Student: The target is a UspA domain-containing protein from unclassified Nitrospirota: MPQPEIVVVCIDPNTPIQKILDAAIDRTGPGAREIVLVSVTGGPGESVEMEELDHEALRNAARMDARLVLERAETHCRSRGVTPRLVVREGGPADEIVTLAAEVGASLVVVGSRGRKGVLKTLLGNVSAEVVERAPCSVLVVR

The starting design is a 78-residue minibinder: SKELKEKFLEIVALIKEVVAKMDKKLEEELLNKLLEFNKKYPKAIPDLRAIMRVTAHEAGNKEGEELTDEIFSEVASN

Folding the sequences together gives this model.
């Protein structure tokens, strides 16, 4: 039996969300498919070391920020007639994206081309490059 | 470091003031401070973005949520 096409779309708060989403939706067509939107926050110990700040509060803010960004991405998907699944992961970005893609049996992972500010701007960001290298399926890099 | 903590908390206070007042001069001041901060402490920028978006959201300030995207997209571009 054919399985639905599952597309994992990686959403970073600094990513041009609309462009990434449109590419994913346009590429995969309206057939039997599921769009999974994922945002990855830093895991324990990823926050800036500031002993006077409540690290758990910072992590909670990061989780909420990711959820809010995904909800705006969901609104855009719905305006295109797509109801996505929203996933927030905590950990190393590439590790969590690759794991999620394998878990859901994704046929495509969609990522942006840029990563952290300060890396050579003409190259893929570190996360996107690692996803291209490690994903269990095809990767669409959106510039 | 003490400089990181001091500047981070200063920006958090400004974020709260911007979200509360939505004053264009304060918005410009925030952007300028974030651009300077990003040069030295880029790894802390995501925390400040999260604080701003959540602050705006909890205040019911949807315009502030949009402003968060505008400001931090500008920071990421530089």
């Amino acid at each position: 039996m054919p399985q639905p096409e599952i597309v994992v779309v990686c959403i970073d708060p600094n990513t041009p969300i609309q462009k990434i989403l449109d590419a994913a939706i346009d590429r995969t067509g309206p057939g039997a498919r599921e769009i999974v939107l994922v945002s990855v926050t830093g895991g324990p110990g990823e926050s800036v070391e500031m002993e006077e700040l409540d690290h758990e509060a910072l992590r909670n803010a990061a989780r909420m920020d990711a959820r809010l960004v995904l909800e705006r991405a969901e609104t855009h998907c719905r305006s295109r007639g797509v109801t996505p699944r929203l996933v927030v992961r905590e950990g190393g970005p590439a590790d969590e994206i690759v794991t999620l893609a394998a878990e859901v049996g994704a046929s495509l992972v969609v990522v942006g081309s840029r990563g952290r500010k300060g890396v050579l701007k003409t190259l893929l960001g570190n996360v996107s490059a690692e996803v291209v290298e490690r994903a269990p399926c095809s990767v669409l890099v959106v510039r | 470091s003490k400089e990181l903590k001091e500047k981070f908390l200063e920006i958090v206070a400004l974020i709260k003031e911007v979200v509360a007042k939505m004053d264009k001069k304060l918005e410009e001041e925030l952007l300028n401070k974030l651009l300077e901060f990003n040069k030295k402490y880029p790894k802390a920028i995501p925390d400040l973005r999260a604080i701003m978006r959540v602050t705006a959201h909890e205040a019911g300030n949807k315009e502030g949520e949009e402003l968060t995207d505008e400001i931090f997209s500008e920071v990421a571009s530089n």

How does it sit on the target?

Tutor: All structures and binding effects here are computed, not measured. Binder helix 3 lies against the target helix spanning Ala61 to Arg72, and its Arg49 and Arg53 both form salt bridges with target Asp65. Helix 1 gathers Leu4, Lys5 and Phe8 around target Met50. On helix 4, Asp69 pairs with target Arg72, and Ala76 rests against target Asn14.

Student: What's the predicted binding outcome of Leu4Tyr/Asp47Ser/Ala76Lys?

Tutor: A large reduction. Binder Leu4 originally meets target Val48 and Met50, Asp47 grazes the surface, and Ala76 meets target Asn14. This candidate cannot be placed reliably, and no single substitution can be blamed.

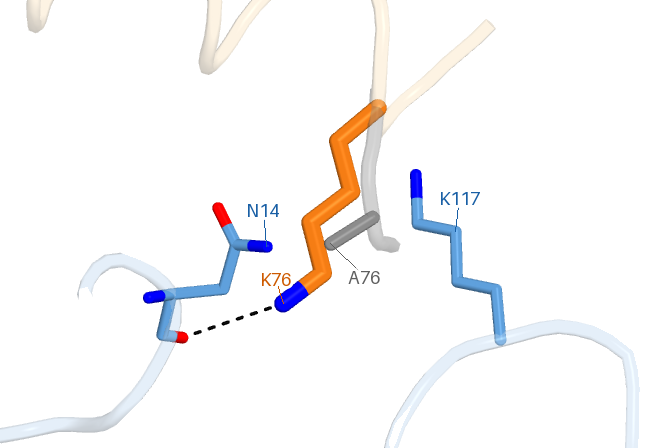
Ala76Lys near target Asn14 and Lys117, with the old side chain gray, the new one orange and target residues blue. Here and below, any dashes link polar atoms that lie close in one sampled model; a bond that most other predictions lack is treated as absent in the text.

Student: Is Arg49Leu a predicted gain, a loss or neutral?

Tutor: A loss. Arginine touches target Pro13, hydrogen-bonds to Asn14 and pairs with Asp65, whereas leucine only brushes Asn14 and the binder shifts. Losing those polar bonds probably contributes.

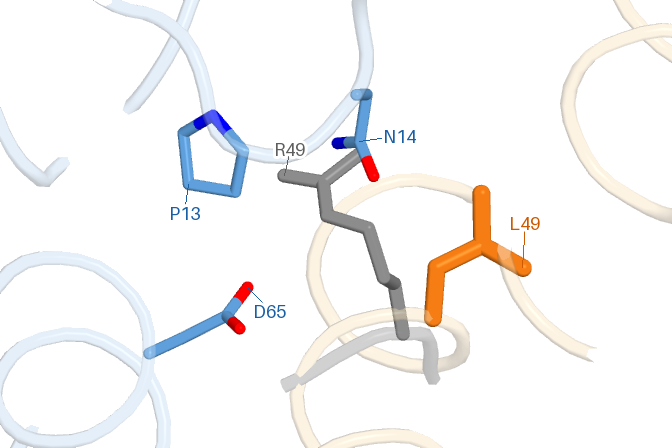
Arg49Leu near target Pro13, Asn14 and Asp65.

Student: After Asn38Tyr/Arg53Glu/Ala76Ser, does predicted binding go down?

Tutor: Yes, steeply, and no dependable complex emerges. Binder Asn38 has no steady contact to lose and Ala76 meets target Asn14, but Arg53 pairs with target Asp65. Charge reversal there is a plausible cause, though this candidate doesn't isolate it.

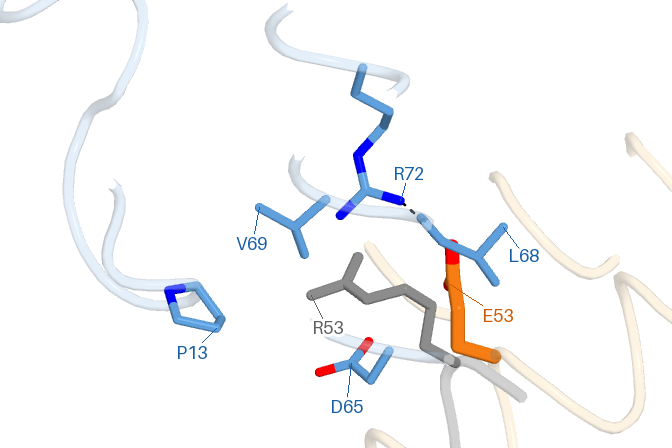
Arg53Glu near target Asp65, Leu68, Val69 and Arg72.

Student: If we introduce Asp47Tyr, should we expect improvement?

Tutor: No, expect no meaningful change. On binder helix 3, aspartate skims target Ser47, Val48 and Leu58. Tyrosine settles against that leucine, which apparently adds little.

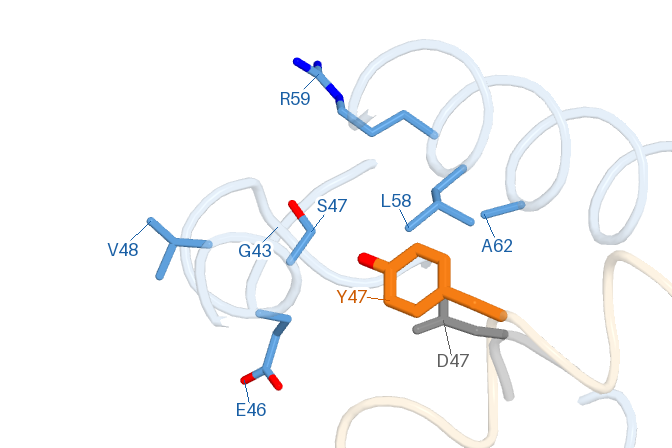
Asp47Tyr near target Ser47, Val48 and Leu58.

Student: Is modelled binding diminished in Ala50Asn/Arg53Tyr/Phe72Gln?

Tutor: Yes, greatly, with no trustworthy placement. In the parent sequence, Ala50 fits against target Ala61 and Asp65, Arg53 pairs with that aspartate, and Phe72 grazes target Asn14. Crowding and a lost charge could both matter.

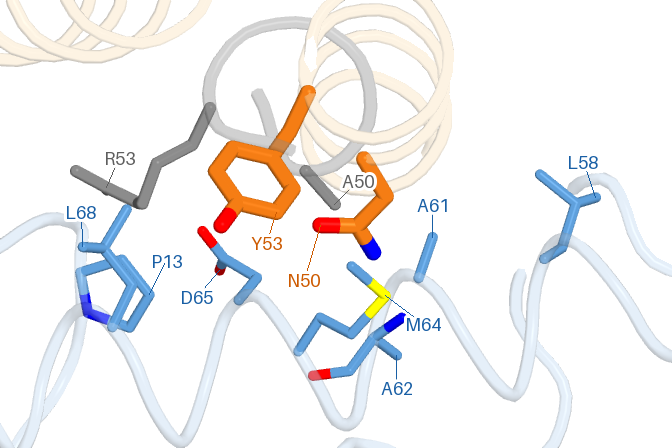
Arg53Tyr and Ala50Asn near target Ala61, Asp65 and Leu68.

Student: Should I prioritize Leu4Phe?

Tutor: No, predicted binding falls in this parent sequence. Both side chains reach from helix 1 to target Val48 and Met50, so the contacts don't explain the decline.

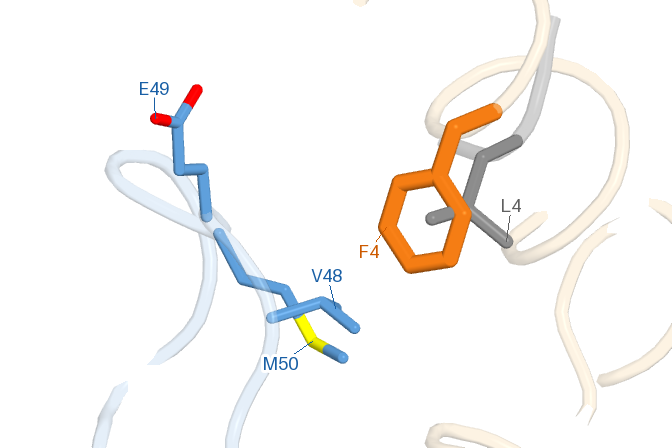
Leu4Phe near target Val48, Glu49 and Met50.

Student: What's the computed outcome of Asp47Tyr/Arg49Leu/Met52Leu?

Tutor: An improvement, making this the parent sequence. The binder shifts, and Tyr47 now hydrogen-bonds to the backbone of target Gly42 while nestling among Pro44, Met50, Leu58 and Ala62. Such a nonpolar pocket with a polar edge suits a ring tipped with a hydroxyl. Binder Leu49 only brushes target Asn14, and position 52 has no steady contact before or after. Neither of the first two substitutions helps alone, so they may cooperate, or Met52Leu may act indirectly.

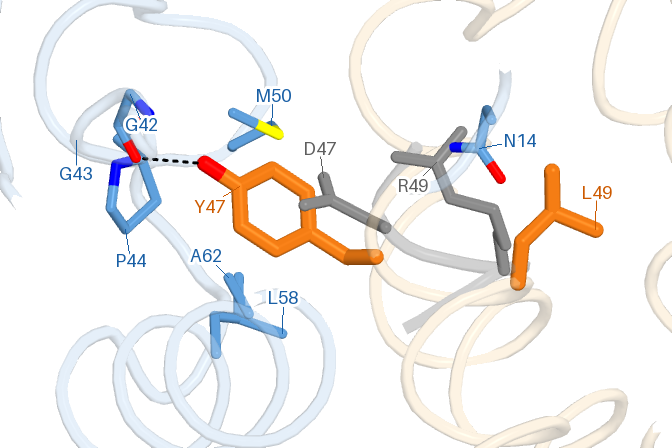
Asp47Tyr and Arg49Leu near target Asn14, Gly42, Pro44, Met50, Leu58 and Ala62.

Student: Would you label Leu49Phe a gain, a loss or neutral?

Tutor: Neutral, by prediction. Like leucine, the ring hardly reaches target Asn14, so its extra surface seems to go unused.

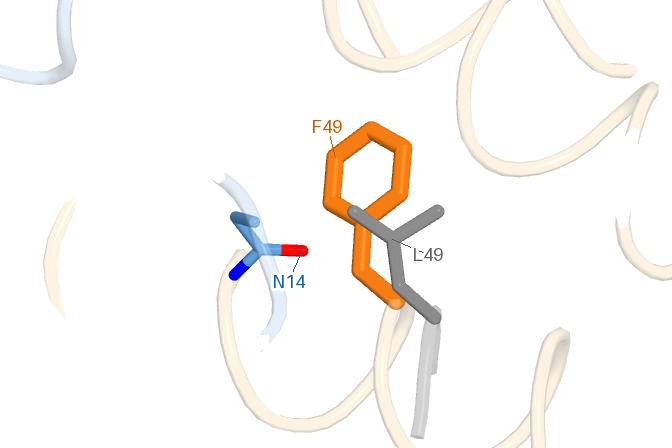
Leu49Phe near target Asn14.

Student: Does binding go down after Lys5Asn?

Tutor: Yes, it is predicted to drop. Lysine on helix 1 lies along target Glu52 and Leu53, while asparagine scarcely meets either. The longer side chain probably supplies useful reach.

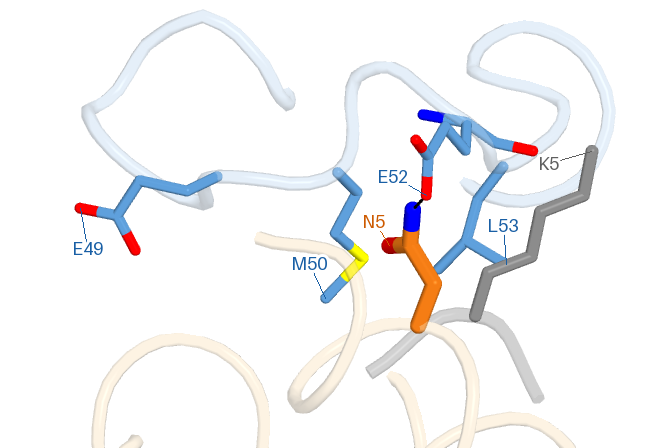
Lys5Asn near target Glu52 and Leu53.

Student: Should we expect Ser73Ala to improve the binder?

Tutor: No, expect a decline. Neither residue at this helix 4 position steadily touches the target, so the contacts offer no explanation.

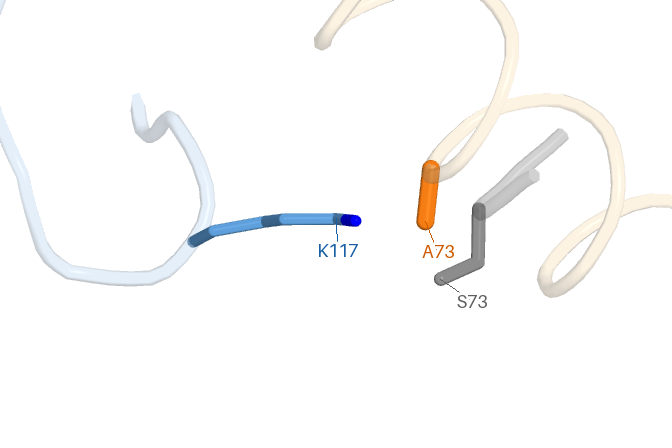
Ser73Ala with target Lys117.

Student: Is predicted binding diminished by Tyr47Leu?

Tutor: Yes. Leucine keeps target Leu58 but loses Pro44, Met50, Ala62 and the Gly42 hydrogen bond. This suggests that being nonpolar isn't enough, and that tyrosine's size, its hydroxyl or both matter.

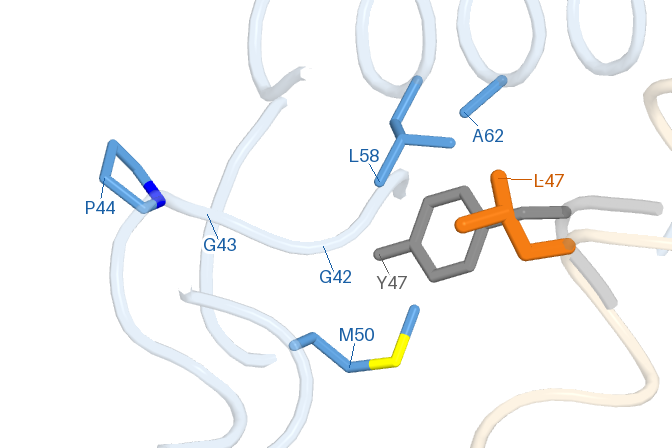
Tyr47Leu near target Gly42, Pro44, Met50, Leu58 and Ala62.

Student: Does Leu49Lys deserve priority?

Tutor: No, modelled binding falls. Lysine turns a glancing contact with target Asn14 into a hydrogen bond, but binder Arg53 loses its own bond to that residue, and binder Phe72 loses its packing there. The new bond may displace more useful interactions.

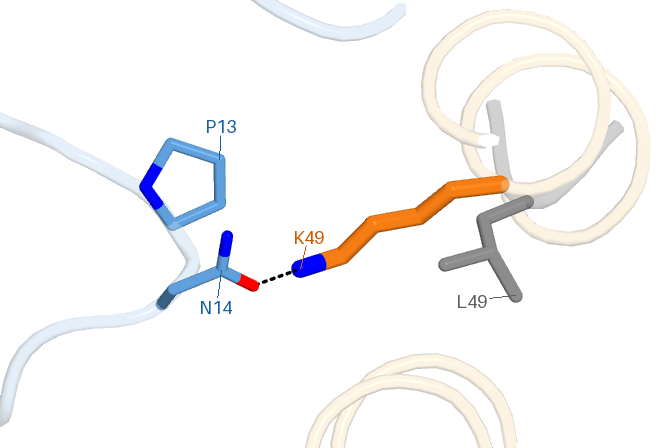
Leu49Lys near target Pro13 and Asn14.

Student: What's the binding outcome of Phe72Ala?

Tutor: A predicted improvement, and it is carried forward. Alanine on helix 4 retains the contact with target Asn14, and binder Leu49 now rests there too. Removing bulk may let that target loop fit closer, although binder Leu4 loses target Leu53 and binder Tyr47 loses its hydrogen bond.

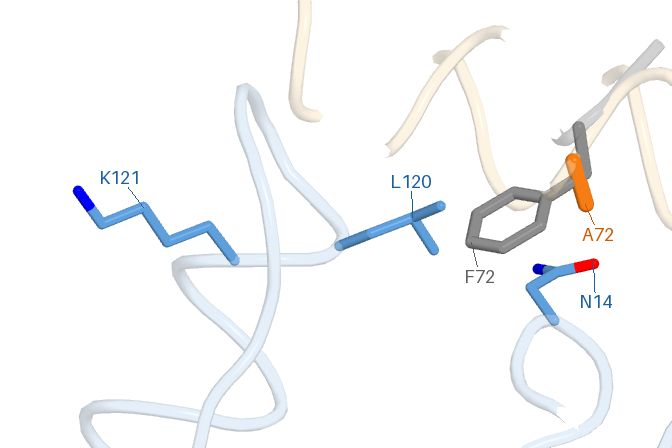
Phe72Ala with target Asn14, Leu120 and Lys121.

Student: Gain, loss or neutral for Leu49Ile?

Tutor: A large predicted loss. Both isomers contact target Asn14, though binder Arg53 loses its packing against target Pro13. Isoleucine branches nearer the backbone and may fit helix 3 poorly, but the contacts hardly explain so large a drop.

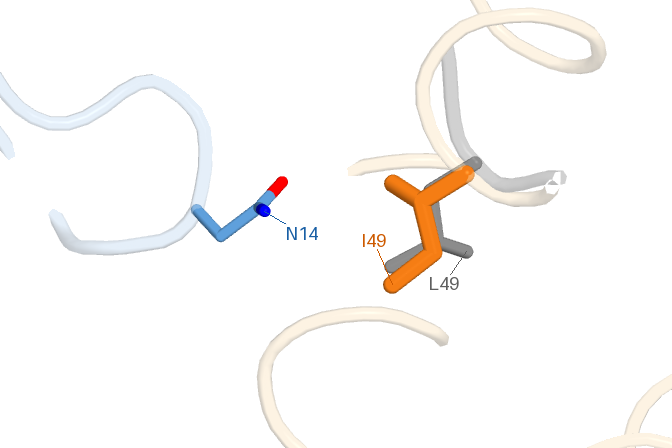
Leu49Ile near target Asn14.

Student: After Glu58Arg, does binding go down?

Tutor: No, it is predicted to stay level. Glutamate on helix 3 only skims target Met64 and arginine finds no steady partner, so the position seems peripheral.

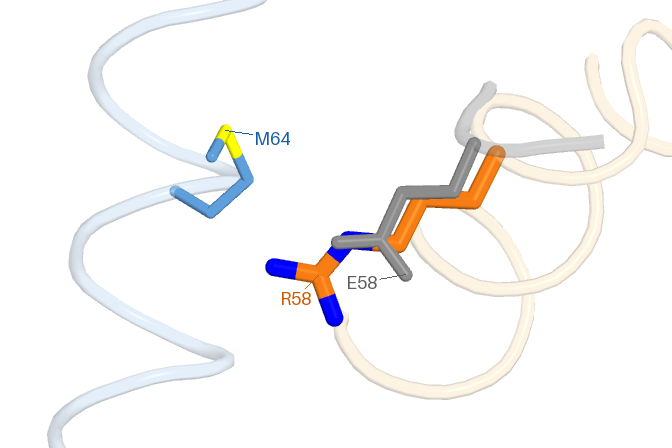
Glu58Arg with target Met64.

Student: If we introduce Asn78Gln, should the binder improve?

Tutor: No, expect about the same. At the binder's tail, either amide makes only a glancing contact with target Lys117.

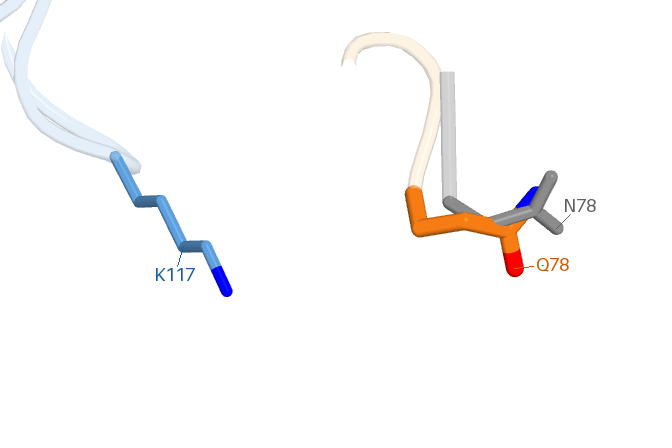
Asn78Gln near target Lys117.

Student: Is binding diminished by Leu4Phe in the current parent sequence?

Tutor: No, predicted binding is enhanced, and the substitution is kept. Leucine here meets only target Glu49, while phenylalanine also covers Met50 and Leu53, both good nonpolar partners for a ring. Binder Tyr47 regains its hydrogen bond, and binder Lys5 and Tyr41 gain contacts with target Glu52 and Glu49, respectively. The same substitution hurts the starting design, so its value probably depends on how the binder sits.

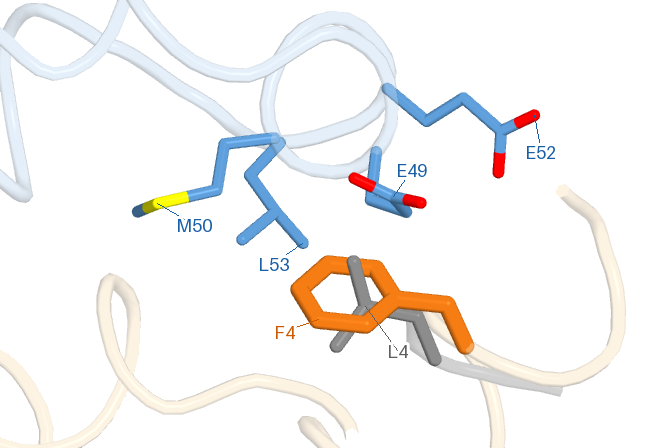
Leu4Phe near target Glu49, Met50, Glu52 and Leu53.

Student: Should I prioritize Arg53Glu on its own?

Tutor: No, computed binding falls sharply. Arginine hydrogen-bonds to target Asn14 and the Pro13 backbone and pairs with Asp65, while glutamate leaves no credible complex. Losing those bonds and facing an acid with another acid likely outweighs any relief from repulsion by target Arg72.

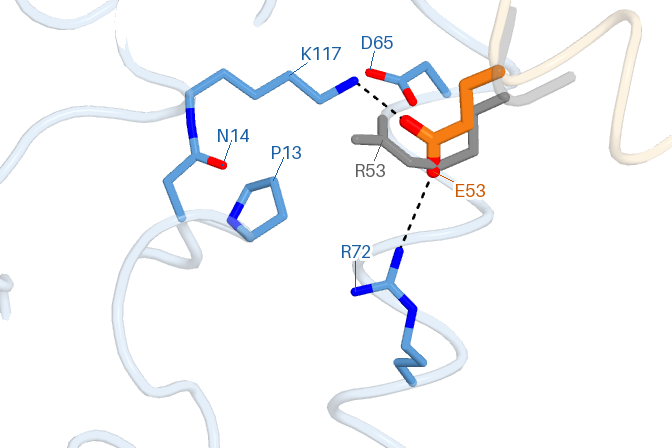
Arg53Glu near target Pro13, Asn14, Asp65 and Arg72.

Student: What's the outcome of Phe4His/Pro46Tyr/His57Ile?

Tutor: A large predicted reduction. In the parent sequence, Phe4 covers the patch around target Met50, Pro46 brushes target Asn14 and Arg116, and His57 leans on target Leu68. The candidate's placement is too uncertain to read new contacts, and the three effects can't be separated.

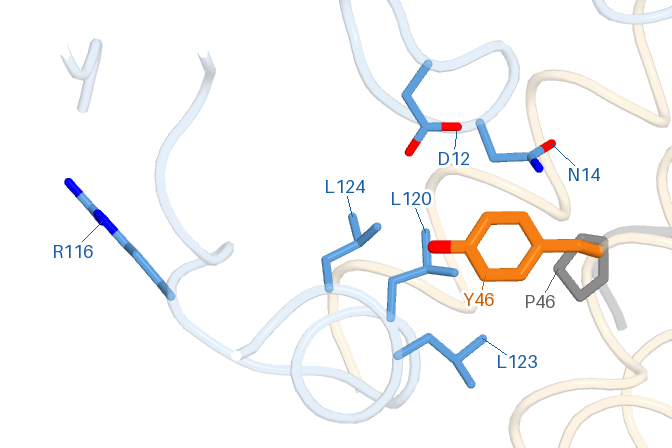
Pro46Tyr with target Asn14, Arg116 and Leu123.

Student: Which design comes out best overall?

Tutor: The one carrying Leu4Phe/Asp47Tyr/Arg49Leu/Met52Leu/Phe72Ala, predicted to be far better than the start, with a confidently modelled interface: SKEFKEKFLEIVALIKEVVAKMDKKLEEELLNKLLEFNKKYPKAIPYLLAILRVTAHEAGNKEGEELTDEIASEVASN

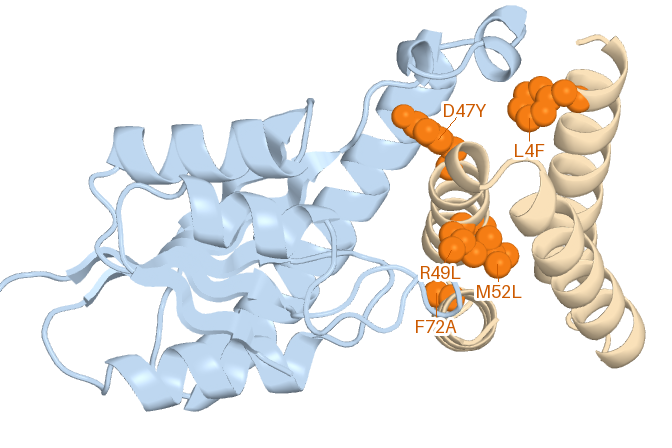
The final complex, with the target pale blue, the binder pale orange and side chains that differ from the start as orange spheres.

Student: What does this target want from a binder?

Tutor: The predictions favor arginine at binder position 53, linking target Asp65 to the Pro13 and Asn14 loop, and tyrosine at 47, filling the pocket between target Pro44 and Leu58. With the binder seated that way, they favor phenylalanine at 4 and a long lysine at 5 over the target stretch from Glu49 to Leu53. Beside target Asn14, they prefer a small alanine at binder position 72 and leucine at 49, where phenylalanine also appears tolerated. Binder Phe8, Ala50, Val54, His57 and Asp69 add contacts, though none is tested alone.

They disfavor glutamate at binder position 53, isoleucine or lysine at 49, shorter replacements for Tyr47 or Lys5, and alanine at 73. Because these preferences can depend on the rest of the binder, each is best judged within its own parent sequence.